User: The target is a DUF7718 domain-containing protein: MKLTRHTYLLTLNDRKRHEHVTEQGAVKQFTVQYETFIEGNWCPVIRYDTAHGFPHMDRIRPDDTVEKIPLLTKDLGEALTFADQDIDENWARYKEAYLKRKRA

The starting minibinder is: SEEERRQIMIEQLEKKLAKSQKKLEEVNGLINGGEFEKFSEERQKNLKKRRDKLIFIIKVYQREIRRLR

A model of the two together, with the target as the first chain:
């Protein structure tokens, strides 16, 4: 079992955290999370993970409530790739939605 | 140093900006091309969504670079 953990800056105040476990080249579990820096804290906004045995996406709100959305694929390698691409392409839209709810 | 970290971030954002601008040029070529109306409705819709996402992230990169300079 191999644990891989990386943090990638998207901007000085925005980052993607990437953790996954592999065994014999197969993805066994992962977490890919977009975070934004607000008032001294890195706040989770989007989290893709396998915590419940299936890959899913959490939309995290400023009050820490969570909307859970299952992914269409059960293949963990495909799910990890999708999660990684979704955050890379869409983090700014997720940030805007998060901040709008925080101000409301 | 703080200045060196700032310059590294500017360079990274400039690379991301250039890649996104190139992708937008490619997508616009498909949308504005003579074959666009022949694509499926789903593909037409997905190309326009991709264009809109690229326009948005390009503006974000440009703003972040401007802030750092």
């Amino acid at each position: 079992m191999k644990l891989t953990r990386h943090t990638y800056l998207l901007t000085l105040n925005d980052r993607k955290r990437h953790e996954h476990v592999t065994e014999q080249g197969a993805v066994k579990q992962f977490t890919v999370q977009y975070e934004t820096f607000i008032e001294g804290n890195w706040c989770p906004v989007i989290r893709y993970d396998t915590a419940h045995g299936f890959p899913h996406m959490d939309r995290i709100r400023p009050d820490d409530t969570v909307e859970k959305i299952p992914l269409l694929t059960k293949d963990l390698g495909e799910a990890l790739t999708f999660a990684d691409q979704d955050i890379d392409e869409n983090w700014a839209r997720y940030k805007e939605a998060y901040l709008k709810r925080k101000r409301a | 140093s703080e200045e060196e970290r700032r310059q590294i971030m500017i360079e990274q954002l400039e690379k991301k900006l250039a890649k996104s601008q190139k992708k937008l040029e490619e997508v616009n070529g498909l949308i504005n091309g003579g074959e666009f109306e022949k694509f499926s409705e789903e593909r037409q819709k997905n190309l326009k969504k991709r264009r809109d996402k690229l326009i948005f992230i390009i503006k974000v990169y440009q703003r972040e670079i401007r802030r750092l300079r």

All structures and binding outcomes here are predicted, not measured.

Binder L13 grazes target L10, and binder K53 grazes target N90 and R93. Where does the L13R, K53M mutant stand relative to the start?

Advisor: Behind it in predicted binding. The mutant has no reliable placement on the target, and neither edit can be blamed alone.

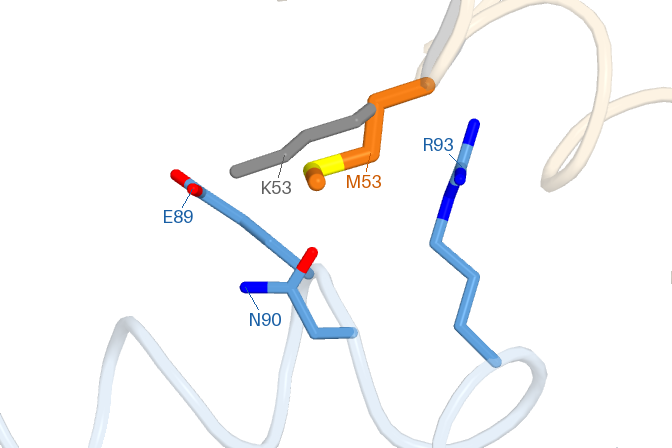
K53M overlaid on the earlier pose near target E89, N90 and R93, with the old side chain gray, the new one orange and target residues blue. Throughout, dashed lines are the polar contacts of just the one model drawn; only those that persist from model to model count as bonds in the text.

User: Binder V60 rests against target W91 and A92. Can V60M out-bind the start?

Advisor: No, it is predicted to fall short. Its position is uncertain, but methionine may be too long for the space valine fills.

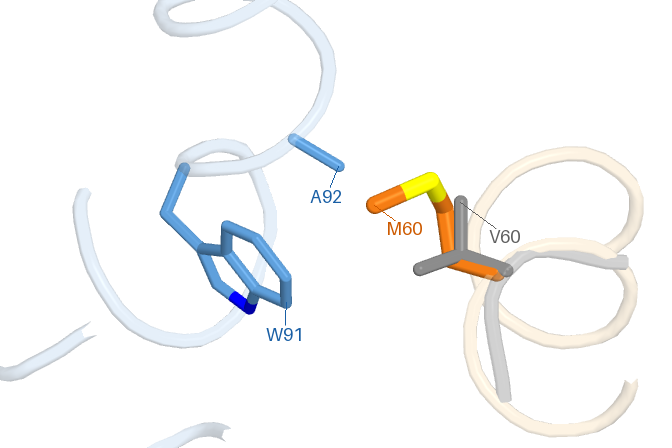
V60M overlaid on the earlier pose, beside target W91 and A92.

User: Binder F56 lies against target A92 and R93. How does F56Y compare in affinity?

Advisor: It closely matches the start in the predictions and is not kept. Tyrosine preserves the packing and adds a hydrogen bond to target E96, suggesting that the ring matters more than the hydroxyl.

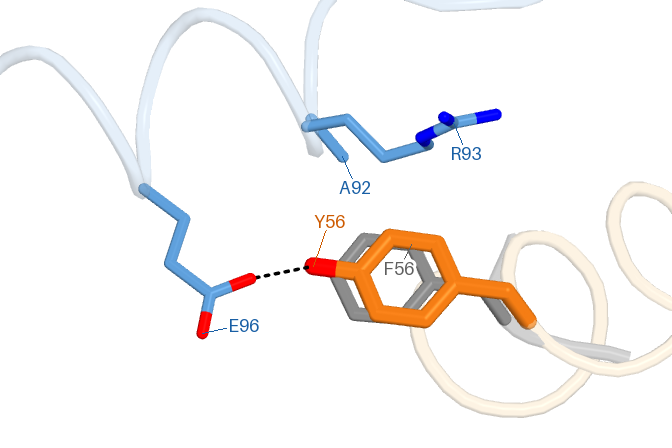
F56Y with target A92, R93 and E96.

User: Next to F56, binder I57 contacts target W91. Where does the F56Q, I57L mutant stand?

Advisor: Behind the start, as modelled. No dependable binding arrangement emerges. Losing the ring may hurt, though the pair does not separate the edits.

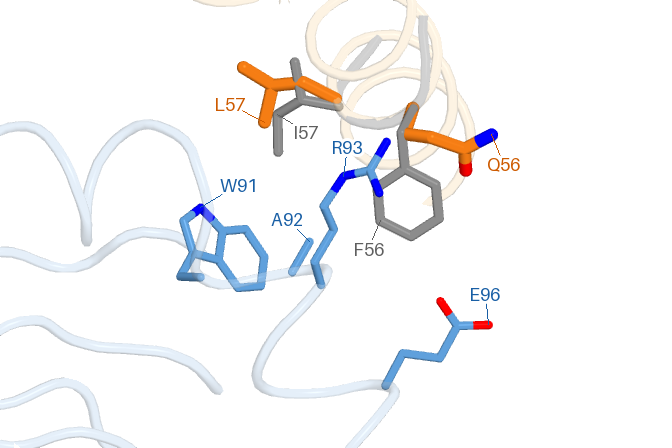
F56Q and I57L overlaid on the earlier pose, near target W91, A92 and R93.

User: Can F56E, replacing the ring beside target A92 and R93, out-bind the start?

Advisor: No, its predicted binding is weaker. Its contacts are unresolved, but a charged side chain probably replaces aromatic packing poorly.

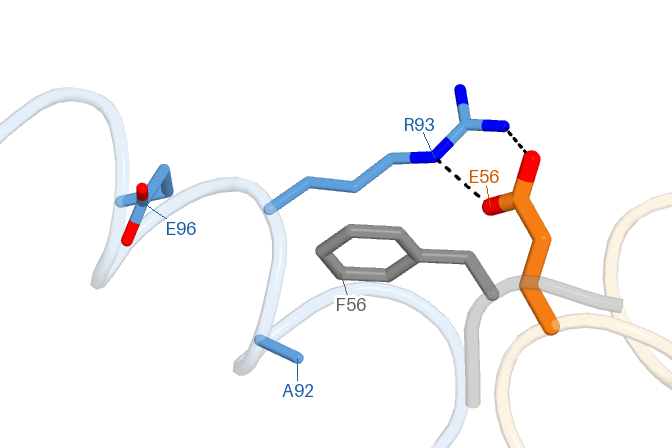
F56E with target A92, R93 and E96.

User: How does K53A compare, trimming the binder lysine that brushes target N90 and R93?

Advisor: It is predicted to fall short of the start. With no trustworthy placement, the cause is unclear, but simply removing the lysine does not help.

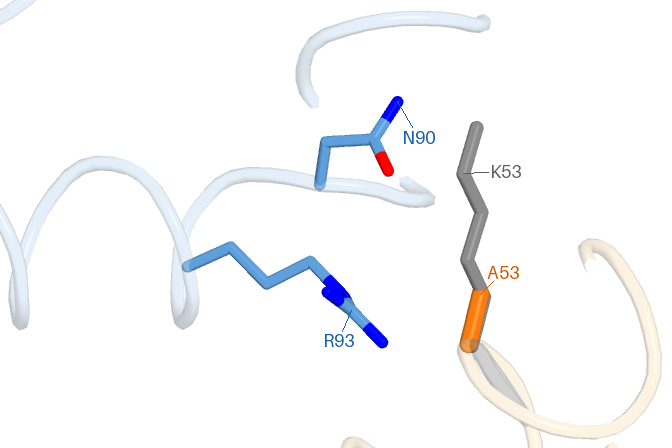
K53A overlaid on the earlier pose, beside target N90 and R93.

User: Where does L13F stand, enlarging the binder leucine that just reaches target L10?

Advisor: Behind the start in computed binding. How it sits is uncertain; the ring may be too bulky here.

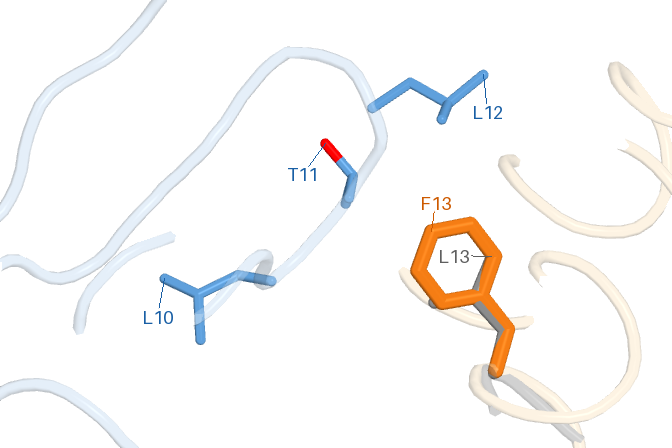
L13F overlaid on the earlier pose, near target L10, T11 and L12.

User: Can K53N, at that glancing contact with target N90 and R93, out-bind the start?

Advisor: Yes, by a large predicted margin, making it the best design so far. N53 hydrogen-bonds to both target residues. Elsewhere, binder K16 gains packing against target L10, and binder K23 and R50 form salt bridges with target E89. Since alanine does not help, the likely benefit is a short polar amide that seats the binder, beyond just removing a charge.

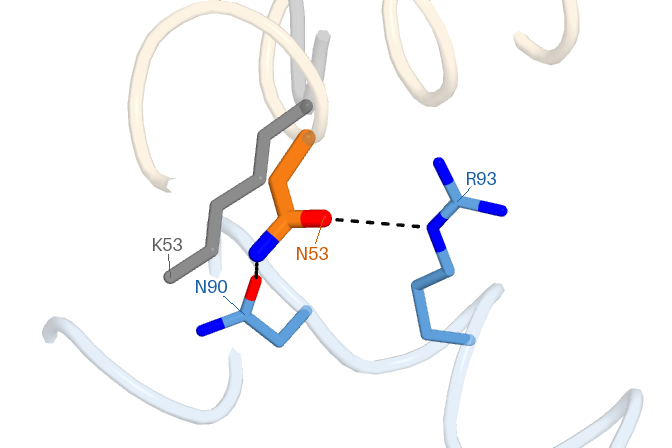
K53N with target N90 and R93.

User: With K53N carried forward, binder K16 contacts target L10 and hydrogen-bonds to the backbone of target L9, while binder F56 still covers target A92 and R93. How does the K16Q, F56E mutant compare?

Advisor: It falls short of the best design so far in predicted affinity. Both new side chains only skim the target. Binder K19 gains a salt bridge to target D88 but nears the like-charged target K16. Binder R50 gains a hydrogen bond to target Q85, and binder K23 loses its salt bridge. Thinner packing at either edited site could be responsible.

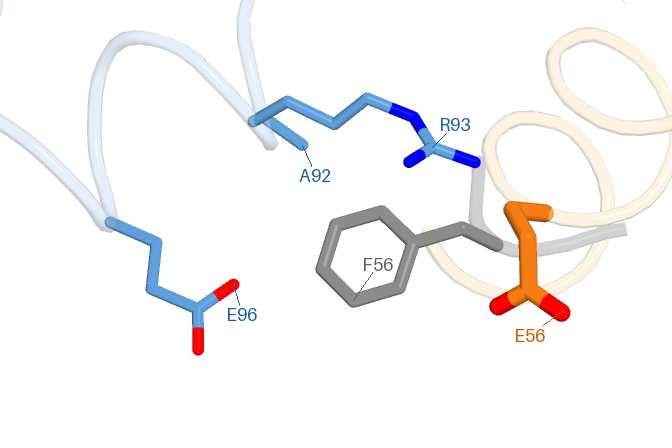
The pair's F56E edit with target A92, R93 and E96.

User: Where does F56E stand if that ring is replaced while binder K16 stays?

Advisor: Behind the best design so far, by prediction. E56 forms a salt bridge with target R93, which apparently cannot repay the lost packing on target A92 and R93.

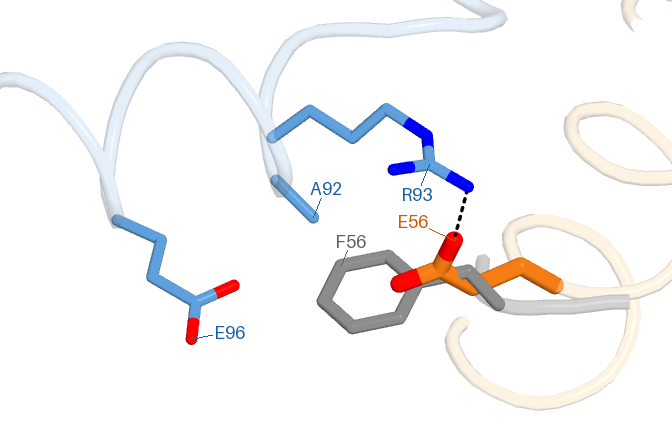
F56E beside target A92, R93 and E96.

User: Binder M9 nestles against target L9, T11 and L12. Can M9I out-bind the best design so far?

Advisor: No, it is predicted to fall far short. Of those three, I9 reaches only target L9. Binder L13 gains packing on target L10, while binder K16 meets target D88 and approaches the like charge of target K16. Methionine's long, flexible chain probably spans a patch that branched isoleucine cannot.

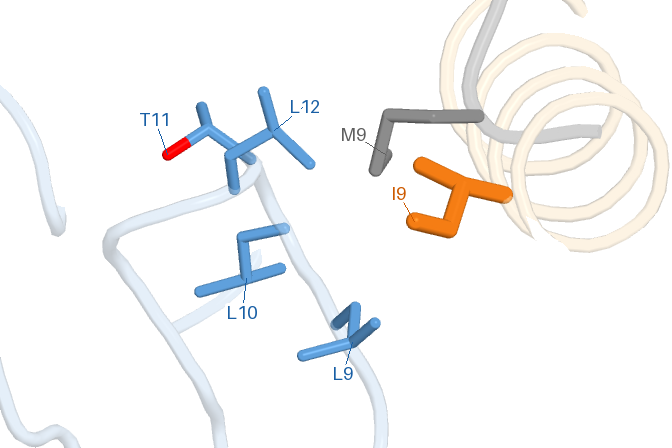
M9I with target L9, L10, T11 and L12.

User: Binder I57 now touches target W91 and A92, and binder Y61 both packs against and hydrogen-bonds to target W91. How does the I57L, Y61W mutant compare?

Advisor: It outperforms the best design so far in the predictions, so both edits carry forward. L57 contacts target E89 and W91. W61 contacts target L10 and W91 without the hydrogen bond, and binder V60 gains contact with target A92. A better fit around target W91 is plausible, but this pair alone credits neither edit.

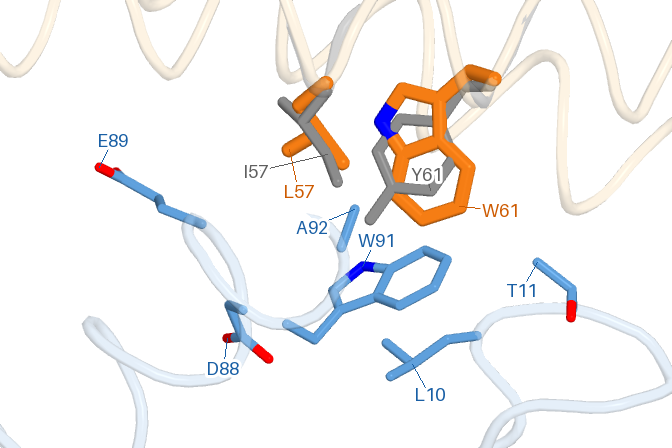
I57L and Y61W with target L10, E89, W91 and A92.

User: Binder R50 has a salt bridge to target E89. Where does R50M stand?

Advisor: Far behind the best design so far in modelled binding. M50 finds no lasting contact. Binder K16 loses its backbone hydrogen bond and binder V60 leaves target A92, although binder L68 meets target L12. The charge pair likely helps anchor the wider interface.

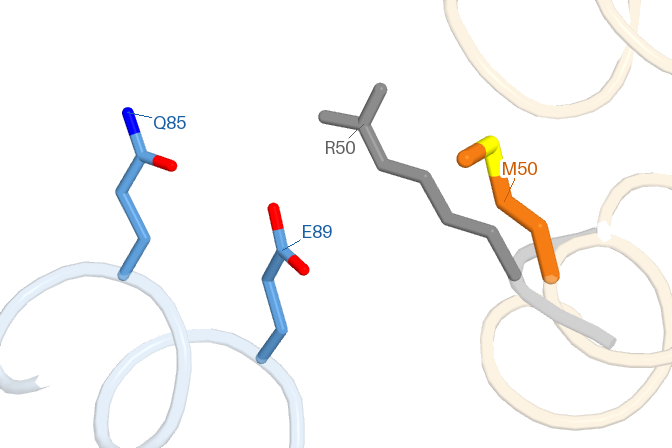
R50M with target Q85 and E89.

User: Binder L54 leans on target E89, and binder F56 on target A92 and R93. Can the L54Y, F56D mutant out-bind the best design so far?

Advisor: No, its computed binding is far weaker. Y54 keeps the packing and adds a hydrogen bond to target E89. D56 forms a salt bridge with target R93, which binder N53 now also packs against. However, binder K23 loses its salt bridge and binder V60 loses target A92. Removing the F56 ring is a plausible cause, given F56E, but L54Y may contribute.

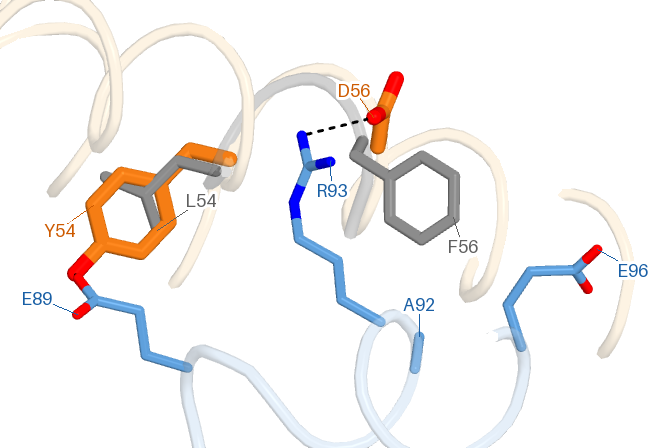
L54Y and F56D with target E89, A92 and R93.

User: How does R50E compare, reversing the binder charge paired with target E89?

Advisor: It falls far short in predicted affinity. No convincing complex emerges. Repulsion from target E89 may contribute, though the similar result for neutral methionine points to the missing salt bridge.

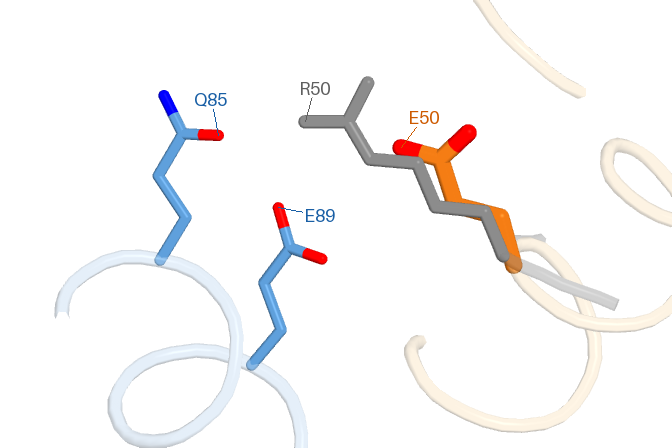
R50E with target Q85 and E89.

User: Binder W61 sits against target L10 and W91. Where does W61Y stand?

Advisor: Ahead of the best design so far in predicted binding, and it is kept. Tyrosine packs against target W91 and restores the hydrogen bond, which may outweigh losing its contact with target L10 and that of binder V60 with target A92. Only I57L now separates this design from the K53N mutant, so the earlier pair's gain traces to leucine.

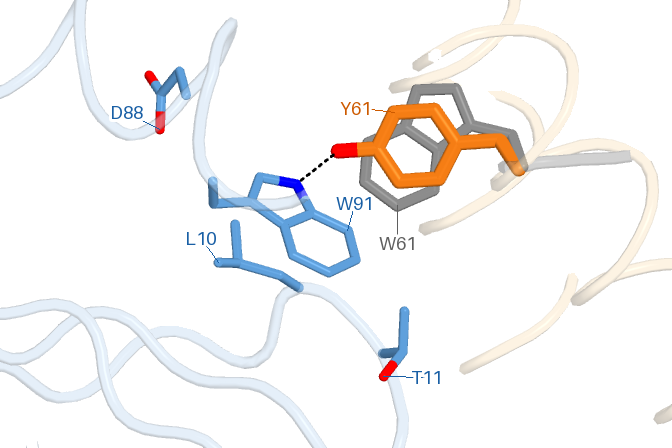
W61Y with target L10, T11, D88 and W91.

User: Which design is best overall?

Advisor: The one carrying K53N and I57L, with a confidently modelled interface and far better predicted binding than the start: SEEERRQIMIEQLEKKLAKSQKKLEEVNGLINGGEFEKFSEERQKNLKKRRDNLIFLIKVYQREIRRLR

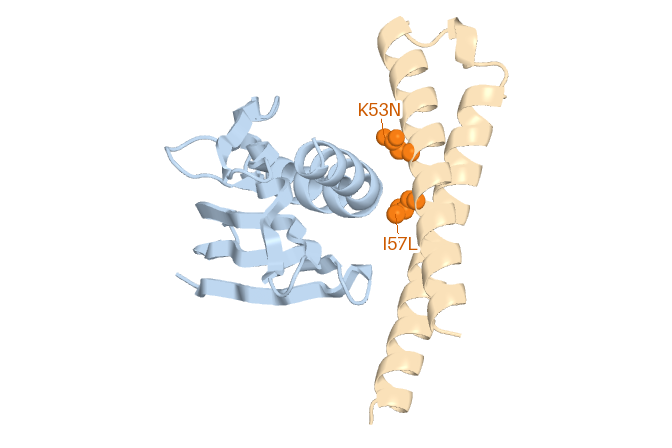
The final complex, with the target pale blue, the binder pale orange and the side chains that differ from the start as orange spheres.

User: What does this target want from a binder?

Advisor: Along the target's helix, the predictions favor a short amide at binder position 53 to hydrogen-bond with target N90 and R93, and a positive side chain at binder 50 for target E89, supported by binder K23. They favor an aromatic ring at binder 56 over target A92 and R93, with binder L57, a compact V60 and a hydrogen-bonding Y61 around target W91. Across target L9 to L12, they favor long, flexible binder M9, with binder L13 and K16 alongside.

The binder edits to avoid, by these predictions, are isoleucine at 9, extra bulk at 13 or 60, loss of the positive charge at 50, and an acid in place of the ring at 56, even when it makes a salt bridge.